Engineer: The target is a bacterial MmcQ/YjbR family DNA-binding protein: MITPDDFRRLALALPQAVEGAHMGTVDFRCGKIFATLGNPDGAWAMVKLTPDQQEMRVAAEPEIFTPVPGGWGRGGATRLRLAACDEATARGALLDAWRNVAPKKLLGANV

The starting antibody Fv is: VH: EVQLVQSGAEVKKPGSSVKVSCKASGGTFNKYEISWVRQAPGQGLEWMGVILLKYGTTNYAQKFQGRVTITADESTSTAYMELSSLRSEDTAVYYCARPGYFSPGEISWGQGTLVTVSS VL: NFMLTQPHSVSESPGKTVTISCTRSSGSIGDDRVQWYQQRPGSAPTTVIYEDDKRLSGVPDRFSGSIDSSSNSASLTISGLKTEDEADYYCQSSDLYTQGDVFGGGTKLTVL

Co-folded model of the target and the binder:
């Protein structure tokens, strides 16, 4: 439904978002990492949600969202299946993740 | 409290496979994940992989990719780890665990399963 | 992947304090939560510290965990050492990029 390039474009549209890479995995940062692309493979992205946000999205759209296994997933990190995801859902999940890491002054200026 | 009970010790020949079970009881099933960790004699703990019991999703350490398969049966709250193409260096105690990320009542280690690979 | 480096062994007298270090090779130690496990000879590991500094129920308050960003390390501190504290100790964290767990090499604590 969306491509890796679509996800990348949506991530980089968020205020002060920058792209990086680590060990061949693309990441997106607003100071801190809020998303990655290509892990475990090219079918998947990851968004750093809160545990409550993760629970809601996994329950609502289990074909799109599944927790990352392990400690990161219990902290809210969530895999997003690109082929099952539409642009609006990806944008919403990316916004949630970005808001979770964005500097407080940036959030206050726009809320 | 979560308890993890593993299957018994096994002796295997090189080139064969082993399948170890790990039954979880107590605690909240929907929050179960099971990690597999092994320990060769006199060595440290080595992470092998993990499964989310509710979703069946897995992640494996690169070293074991292609040889390890972790599965689960939600109806019995049981996880399984199968290691194929066994070698003598696979002789170890195999543990299942919930190593304690954010729900202390669900932190648990299984008792361990000795797998001996000998010709 | 990053590595977690622990001293191979430490020793100290009963009643004294020991600190076991766990240094992360790349990325920040503060990026994920650190657990500490105790393993007595012939036994399965048990969790003593989770989420950096929280004690599991039943763990004496003389066990404490801490994070030091400047040295990029976690520490397990055991005060008032007792002979029953003699065990192997492992730190553990998770790698965001591989989404797997990483264990330290383990530290043998001897109480002399």
């Amino acid at each position: 439904m969306i491509t890796p390039d679509d996800f990348r474009r949506l991530a980089l549209a968020l205020p002060q978002a920058v792209e990086g890479a680590h060990m061949g995995t693309v990441d997106f940062r607003c100071g801190k990492i809020f998303a990655t692309l290509g892990n475990p493979d090219g079918a998947w992205a990851m968004v750093k949600l809160t545990p409550d946000q993760q629970e809601m999205r996994v329950a609502a759209e289990p074909e799109i969202f599944t927790p990352v296994p392990g400690g990161w997933g219990r902290g809210g990190a969530t895999r997003l299946r690109l082929a099952a995801c539409d642009e609006a859902t990806a944008r919403g999940a990316l916004l949630d993740a970005w808001r979770n890491v964005a500097p407080k002054k940036l959030l206050g200026a726009n809320v | 409290e979560v308890q993890l009970v593993q299957s018994g010790a096994e002796v295997k020949k090189p080139g064969s496979s082993v399948k170890v079970s790990c039954k979880a009881s107590g605690g909240t099933f929907n929050k179960y994940e099971i990690s597999w960790v092994r320990q060769a004699p006199g060595q440290g703990l080595e992470w092998m992989g993990v499964i989310l019991l509710k979703y069946g999703t897995t992640n494996y350490a690169q070293k074991f990719q292609g040889r390890v398969t972790i599965t689960a049966d939600e109806s019995t709250s049981t996880a399984y780890m199968e290691l194929s193409s066994l070698r003598s260096e696979d002789t170890a105690v195999y543990y299942c665990a919930r190593p304690g990320y954010f729900s202390p009542g669900e932190i648990s280690w299984g008792q361990g399963t000795l797998v001996t690979v000998s010709s | 992947n990053f590595m977690l480096t622990q001293p191979h062994s430490v020793s100290e007298s009963p009643g004294k304090t020991v600190t076991i270090s766990c240094t992360r090779s790349s990325g920040s130690i503060g990026d994920d939560r650190v657990q500490w496990y105790q393993q007595r000879p012939g036994s399965a590991p048990t969790t003593v510290i989770y989420e950096d500094d929280k004690r599991l129920s039943g763990v004496p308050d003389r066990f404490s965990g801490s994070i030091d960003s400047s040295s990029n390390s976690a520490s397990l501190t055991i005060s008032g050492l007792k002979t029953e504290d003699e065990a192997d100790y492992y730190c553990q964290s998770s790698d965001l990029y591989t989404q797997g767990d990483v264990f330290g090499g383990g530290t043998k604590l001897t109480v002399l």

Analyst: Every structure and binding outcome here comes from computation rather than measurement.

Engineer: Numbering sequentially along each chain, the first candidate is VH Y101F+F102R. Both original rings lie against target Arg74, and the tyrosine also meets Gly71. What happens?

Analyst: The pair is predicted to be beneficial and becomes the template. VH Phe101 stays on target Arg74, while VH Arg102 forms a salt bridge with Glu55 and a hydrogen bond to the Pro51 backbone. Reaching this polar helix may explain the gain, though neither mutation is isolated.

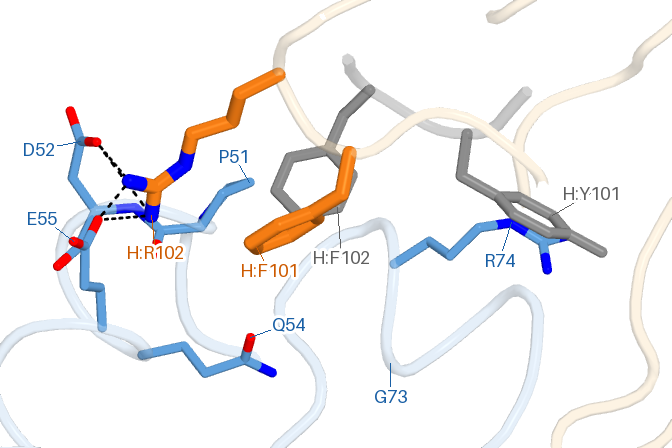
VH Y101F+F102R near target Pro51, Glu55 and Arg74, with old side chains gray, new ones orange and target residues blue. In every panel, a dashed line is a polar contact in that particular model; the text goes by what most predictions agree on, which may be fewer bonds.

Engineer: What about VH E33R+L52F? VH Glu33 pairs with target Arg74 and bonds to the Gly70 backbone, while VH Leu52 rests on Pro67 and Pro69.

Analyst: This is predicted to be strongly deleterious, so the template stands. No reliable pose emerges, leaving the new contacts unknown. An arginine facing target Arg74 would plausibly turn attraction into repulsion, and the larger ring may add crowding.

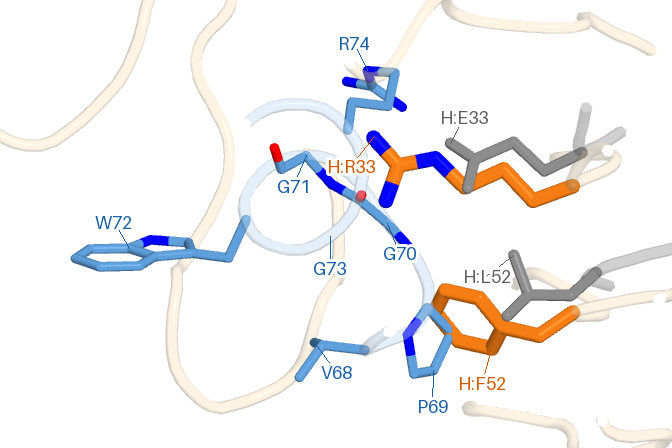
VH E33R+L52F overlaid on the template's pose, near target Pro69, Gly70 and Arg74.

Engineer: In VH P99W + VL L96Y, the proline touches target Arg74, and the leucine touches Ile33, Thr36 and Trp72. How do aromatics fare?

Analyst: They are predicted to be beneficial, and both carry forward. VH Trp99 lies against target Arg74. VL Tyr96 hydrogen-bonds to Thr36 and contacts Asn39, Met46, Val68 and Trp72. An indole suits arginine's flat, charged end, which may help, but either mutation could be responsible.

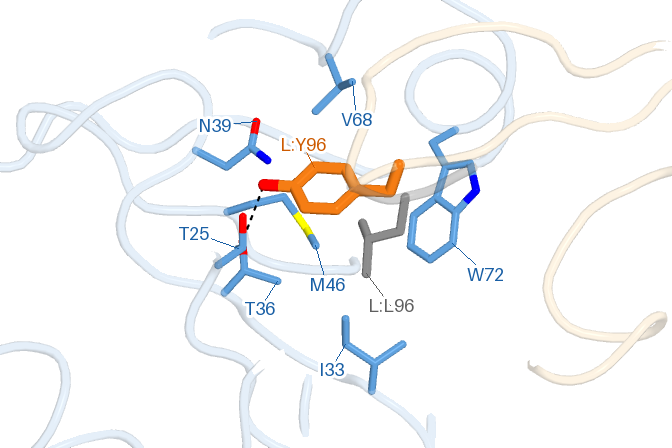
VL L96Y among target Thr36, Asn39, Met46, Val68 and Trp72.

Engineer: VL Gln99 hydrogen-bonds to target Asn39 and Arg79. What does VL Q99E do?

Analyst: It is predicted to be deleterious and is dropped. VL Glu99 forms a salt bridge with target Arg79 and touches Val68, but loses Asn39. The new pairing may not repay the cost of drawing a charge out of water.

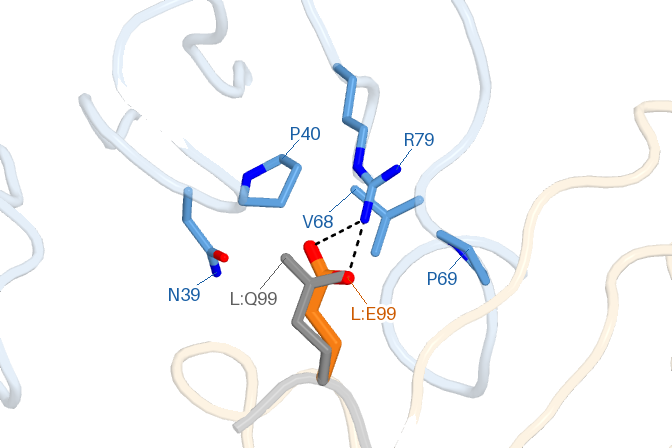
VL Q99E beside target Asn39, Val68 and Arg79.

Engineer: And VH R102M + VL Y96N? The arginine now bonds to target Gln54, and the tyrosine spans the patch around Thr36, Met46 and Trp72.

Analyst: The combination is predicted to be deleterious, leaving the template unchanged. VH Met102 has no stable contact, and VL Asn96 touches target Ile33 and Trp72. VL Ser94 also loses its bond to Trp72. Lost hydrogen bonds, or a polar amide against hydrophobic side chains, could account for this.

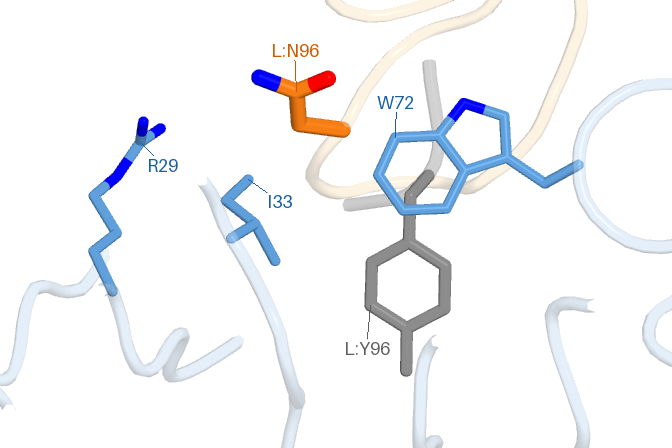
VL Y96N near target Arg29, Ile33 and Trp72.

Engineer: Next is VH F101S + VL Y97R. The phenylalanine meets target Pro67, Gly73 and Arg74. The tyrosine lies along target His22, Met23 and Thr25 and bonds to Asp27, Arg29 and Asn39.

Analyst: This candidate is predicted to be deleterious and is set aside. VH Ser101 makes no lasting contact. VL Arg97 keeps target His22, Thr25 and its backbone bond to Asn39, but loses the Asp27 and Arg29 bonds. Tyrosine's hydroxyl can both donate and accept, which probably suits that oppositely charged pair, though the missing VH ring may also matter.

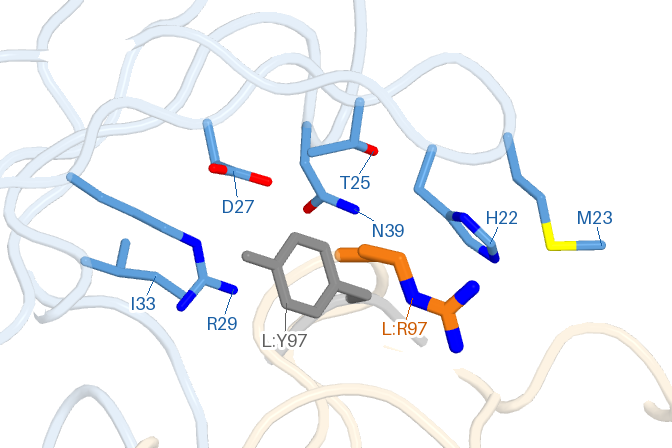
VL Y97R beside target His22, Thr25, Asp27 and Arg29.

Engineer: VH F101M + VL S94G replaces that same phenylalanine, plus a serine that touches target Gly71 and bonds through its backbone to Trp72. The result?

Analyst: It is predicted to be neutral, so the template stays. VH Met101 retains target Pro67, while VL Gly94 only grazes Gly71 and Trp72. Methionine may be an adequate hydrophobic substitute, and new packing elsewhere may offset the losses.

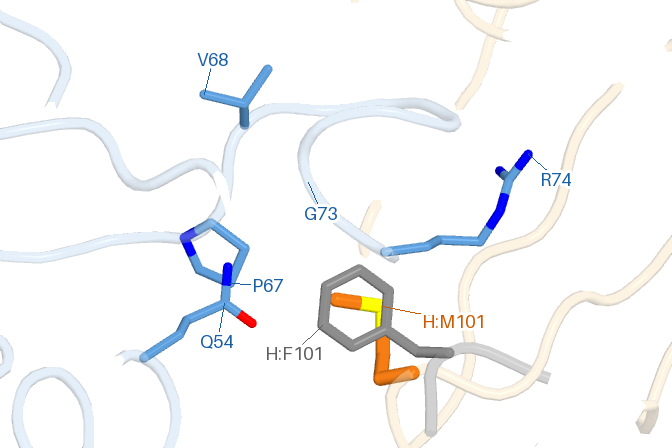
VH F101M near target Pro67, Gly73 and Arg74.

Engineer: VL Asp32 touches target Trp72 and hydrogen-bonds to it. How does VL D32S compare?

Analyst: The mutation is predicted to be neutral and is not kept. VL Ser32 still rests against Trp72 without the bond, suggesting that this bond contributes little.

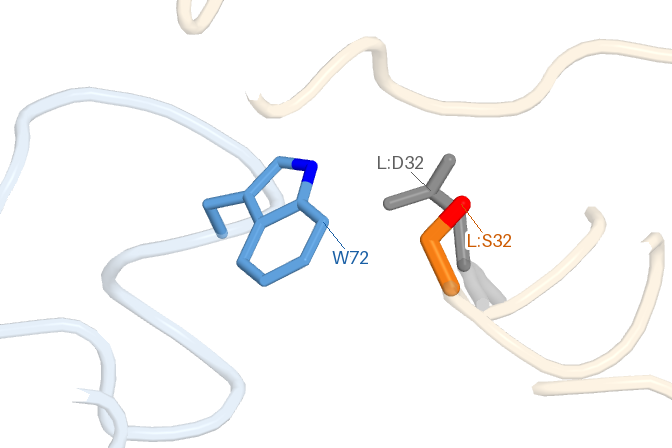
VL D32S beside target Trp72.

Engineer: What about VH L52Y+Y55F? The leucine covers target Pro67 and Pro69, and the tyrosine covers Val58 and Pro67.

Analyst: Together they are predicted to be deleterious, and neither carries forward. VH Tyr52 finds no consistent contact, and VH Phe55 holds only target Pro67. Reduced packing over this nonpolar surface is the likely cost.

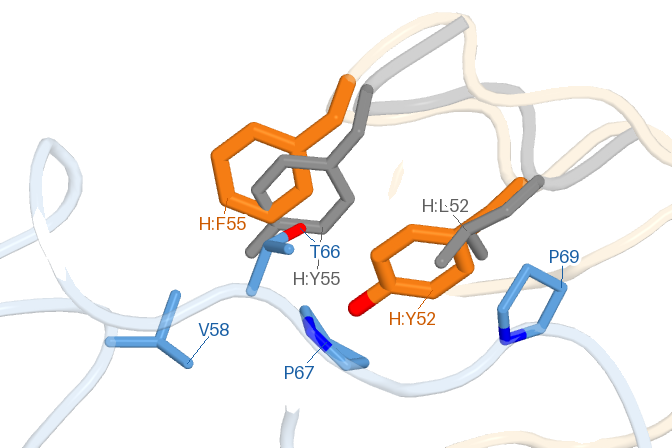
VH L52Y+Y55F near target Val58, Pro67 and Pro69.

Engineer: In VH V50W+R102L, the valine sits on target Pro69 and the arginine bonds to Gln54. What follows?

Analyst: This pair is predicted to be strongly deleterious and is discarded. VH Trp50 touches target Pro69 and Gly70, while VH Leu102 has no steady partner. VH Leu52 and VH Phe101 lose Pro67, and VH Tyr55 loses Val58. The bulky indole may push its neighbors off the target, compounding the lost polar contact.

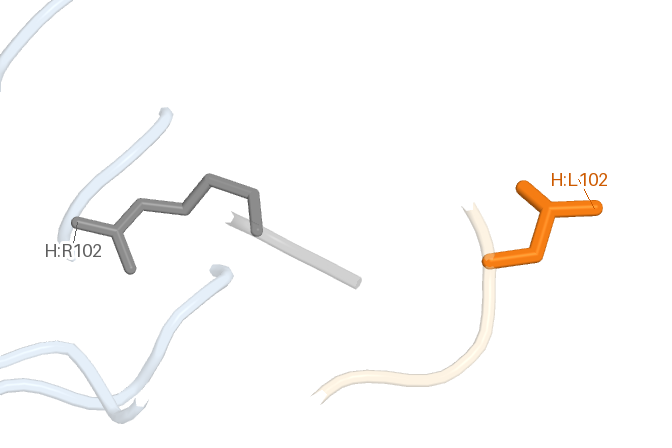
VH R102L, with no target residue close enough to be drawn.

Engineer: VL Tyr96 bonds to target Thr36 and contacts Asn39, Met46, Val68 and Trp72. What does VL Y96V do?

Analyst: It is predicted to be beneficial and gives the new template. VL Val96 touches just target Ile33 and Trp72, and VL Gln99 loses its bond to Asn39, so the contacts do not explain the gain. Perhaps a compact hydrophobe fits with less strain. Asparagine meets the same residues but is polar, and its candidate also carries VH R102M.

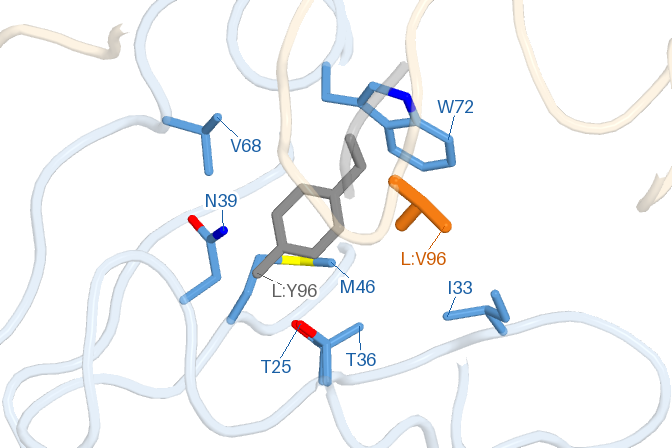
VL Y96V among target Ile33, Thr36, Met46 and Trp72.

Engineer: Next is VH E33V + VL D32Y. The glutamate engages target Gly70 and Arg74, and the aspartate bonds to Trp72.

Analyst: These mutations are predicted to be deleterious, so the template holds. VH Val33 merely brushes target Gly70. VL Tyr32 lies against Trp72, but neither it nor VL Ser94 bonds there. Since VL D32S is tolerated, the lost Arg74 salt bridge is a plausible cause, although tyrosine's bulk could contribute.

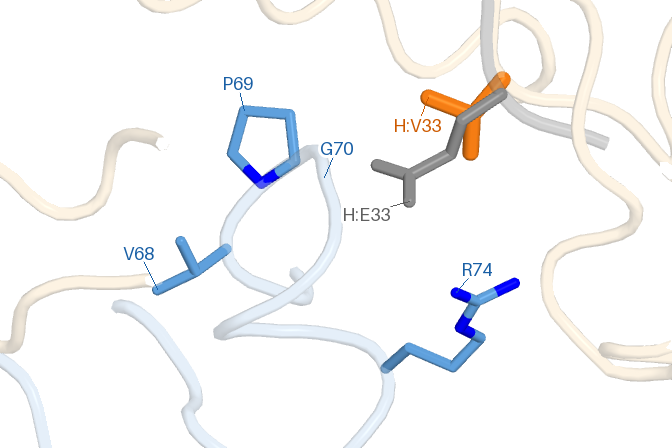
VH E33V near target Gly70 and Arg74.

Engineer: And VL D31S+Q99G? The aspartate only skims target Arg29, Lys48 and Trp72, while the glutamine touches Asn39 and Val68 and bonds to Arg79.

Analyst: The candidate is predicted to be deleterious and is dropped. VL Ser31 remains peripheral, and VL Gly99 hardly reaches target Pro69, Gly70 and Gly71. Losing the glutamine's contacts may matter, as may a loop loosened by glycine.

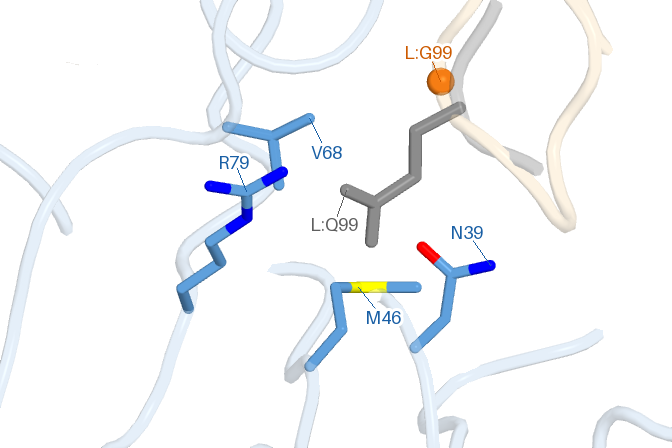
VL Q99G near target Asn39, Val68 and Arg79.

Engineer: VL D32W+T98E replaces the aspartate on target Trp72 and a threonine that grazes Asn39. How does it fare?

Analyst: It is predicted to be strongly deleterious and is not adopted. VL Trp32 contacts target His22, Ile33 and Trp72, while VL Glu98 finds no stable partner. VL Ser94 loses its Trp72 bond, VL Val96 loses Ile33, and VL Gln99 loses Val68. The large ring may displace CDR-L3, or the added charge may disturb that loop.

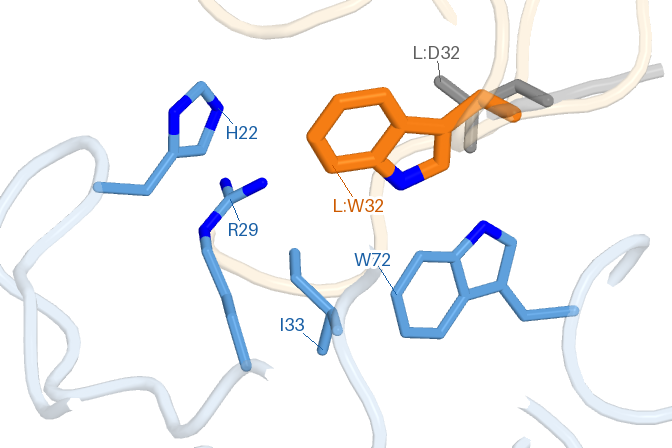
VL D32W beside target His22, Ile33 and Trp72.

Engineer: What about VH E33D+F101I? The glutamate holds target Gly70 and Arg74, and the phenylalanine now meets Gln54, Pro67, Gly73 and Arg74.

Analyst: The template stays, as this is predicted to be neutral. VH Asp33 keeps the Arg74 salt bridge without the Gly70 bond, and VH Ile101 touches only Arg74. VH Arg102 trades target Gln54 for salt bridges with Asp52 and Glu55. Preserving charge and hydrophobic character may be enough here.

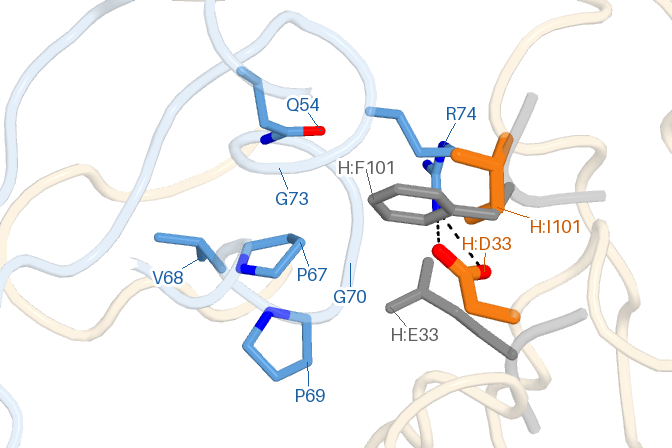
VH E33D+F101I near target Gln54, Pro67, Gly70 and Arg74.

Engineer: In VL D95G+Q99L, the aspartate scarcely reaches target Trp72, and the glutamine contacts Asn39, Val68 and Arg79. What happens?

Analyst: The pair is predicted to be neutral and is not retained. VL Gly95 still skims Trp72, and VL Leu99 makes no persistent contact. New interactions, VH Arg102 with the target Arg74 backbone and VL Asp31 with target Lys32, may compensate. The Arg79 bond therefore seems dispensable in this setting.

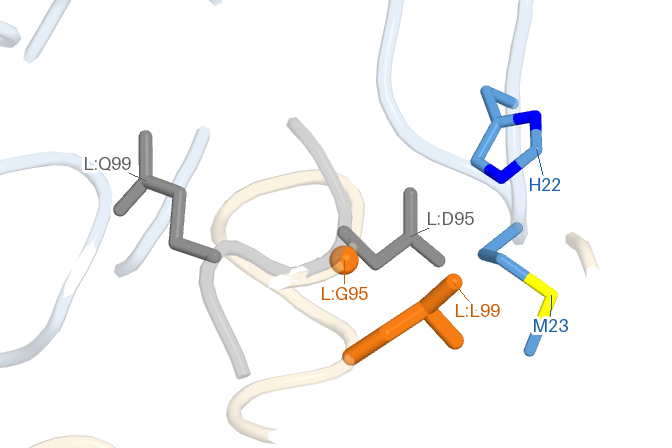
VL D95G+Q99L with target His22 and Met23.

Engineer: Which design is best overall?

Analyst: The template carrying VH P99W+Y101F+F102R and VL L96V. Together these are predicted to be strongly beneficial relative to the start, with a confidently modelled interface. Its sequence is: VH: EVQLVQSGAEVKKPGSSVKVSCKASGGTFNKYEISWVRQAPGQGLEWMGVILLKYGTTNYAQKFQGRVTITADESTSTAYMELSSLRSEDTAVYYCARWGFRSPGEISWGQGTLVTVSS VL: NFMLTQPHSVSESPGKTVTISCTRSSGSIGDDRVQWYQQRPGSAPTTVIYEDDKRLSGVPDRFSGSIDSSSNSASLTISGLKTEDEADYYCQSSDVYTQGDVFGGGTKLTVL

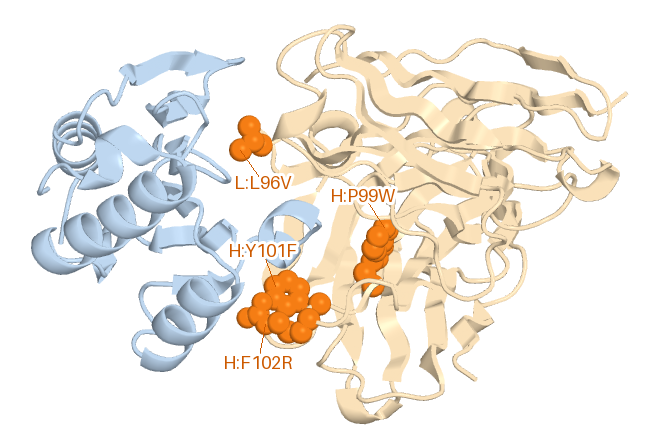
The final complex, with the target pale blue, the binder pale orange and side chains that differ from the start as orange spheres.

Engineer: What does this target want from a binder?

Analyst: The predictions favor surrounding target Arg74 with an acid at VH 33, tryptophan at VH 99 and a hydrophobe at VH 101, while arginine at VH 102 reaches the helix around Gln54. Over target Pro67 and Pro69, they favor keeping VH Val50, VH Leu52 and VH Tyr55.

Against target Ile33 and Trp72, they prefer valine to tyrosine at VL 96. They also favor VL Tyr97 for target Asp27 and Arg29, a small residue at VL 32, and glutamine over glutamate at VL 99.

They argue against removing the acid at VH 33 or the arginine at VH 102, and against large aromatics at VH 50, VH 52 or VL 32. Most of these preferences come from paired mutations, so each position's share remains an inference.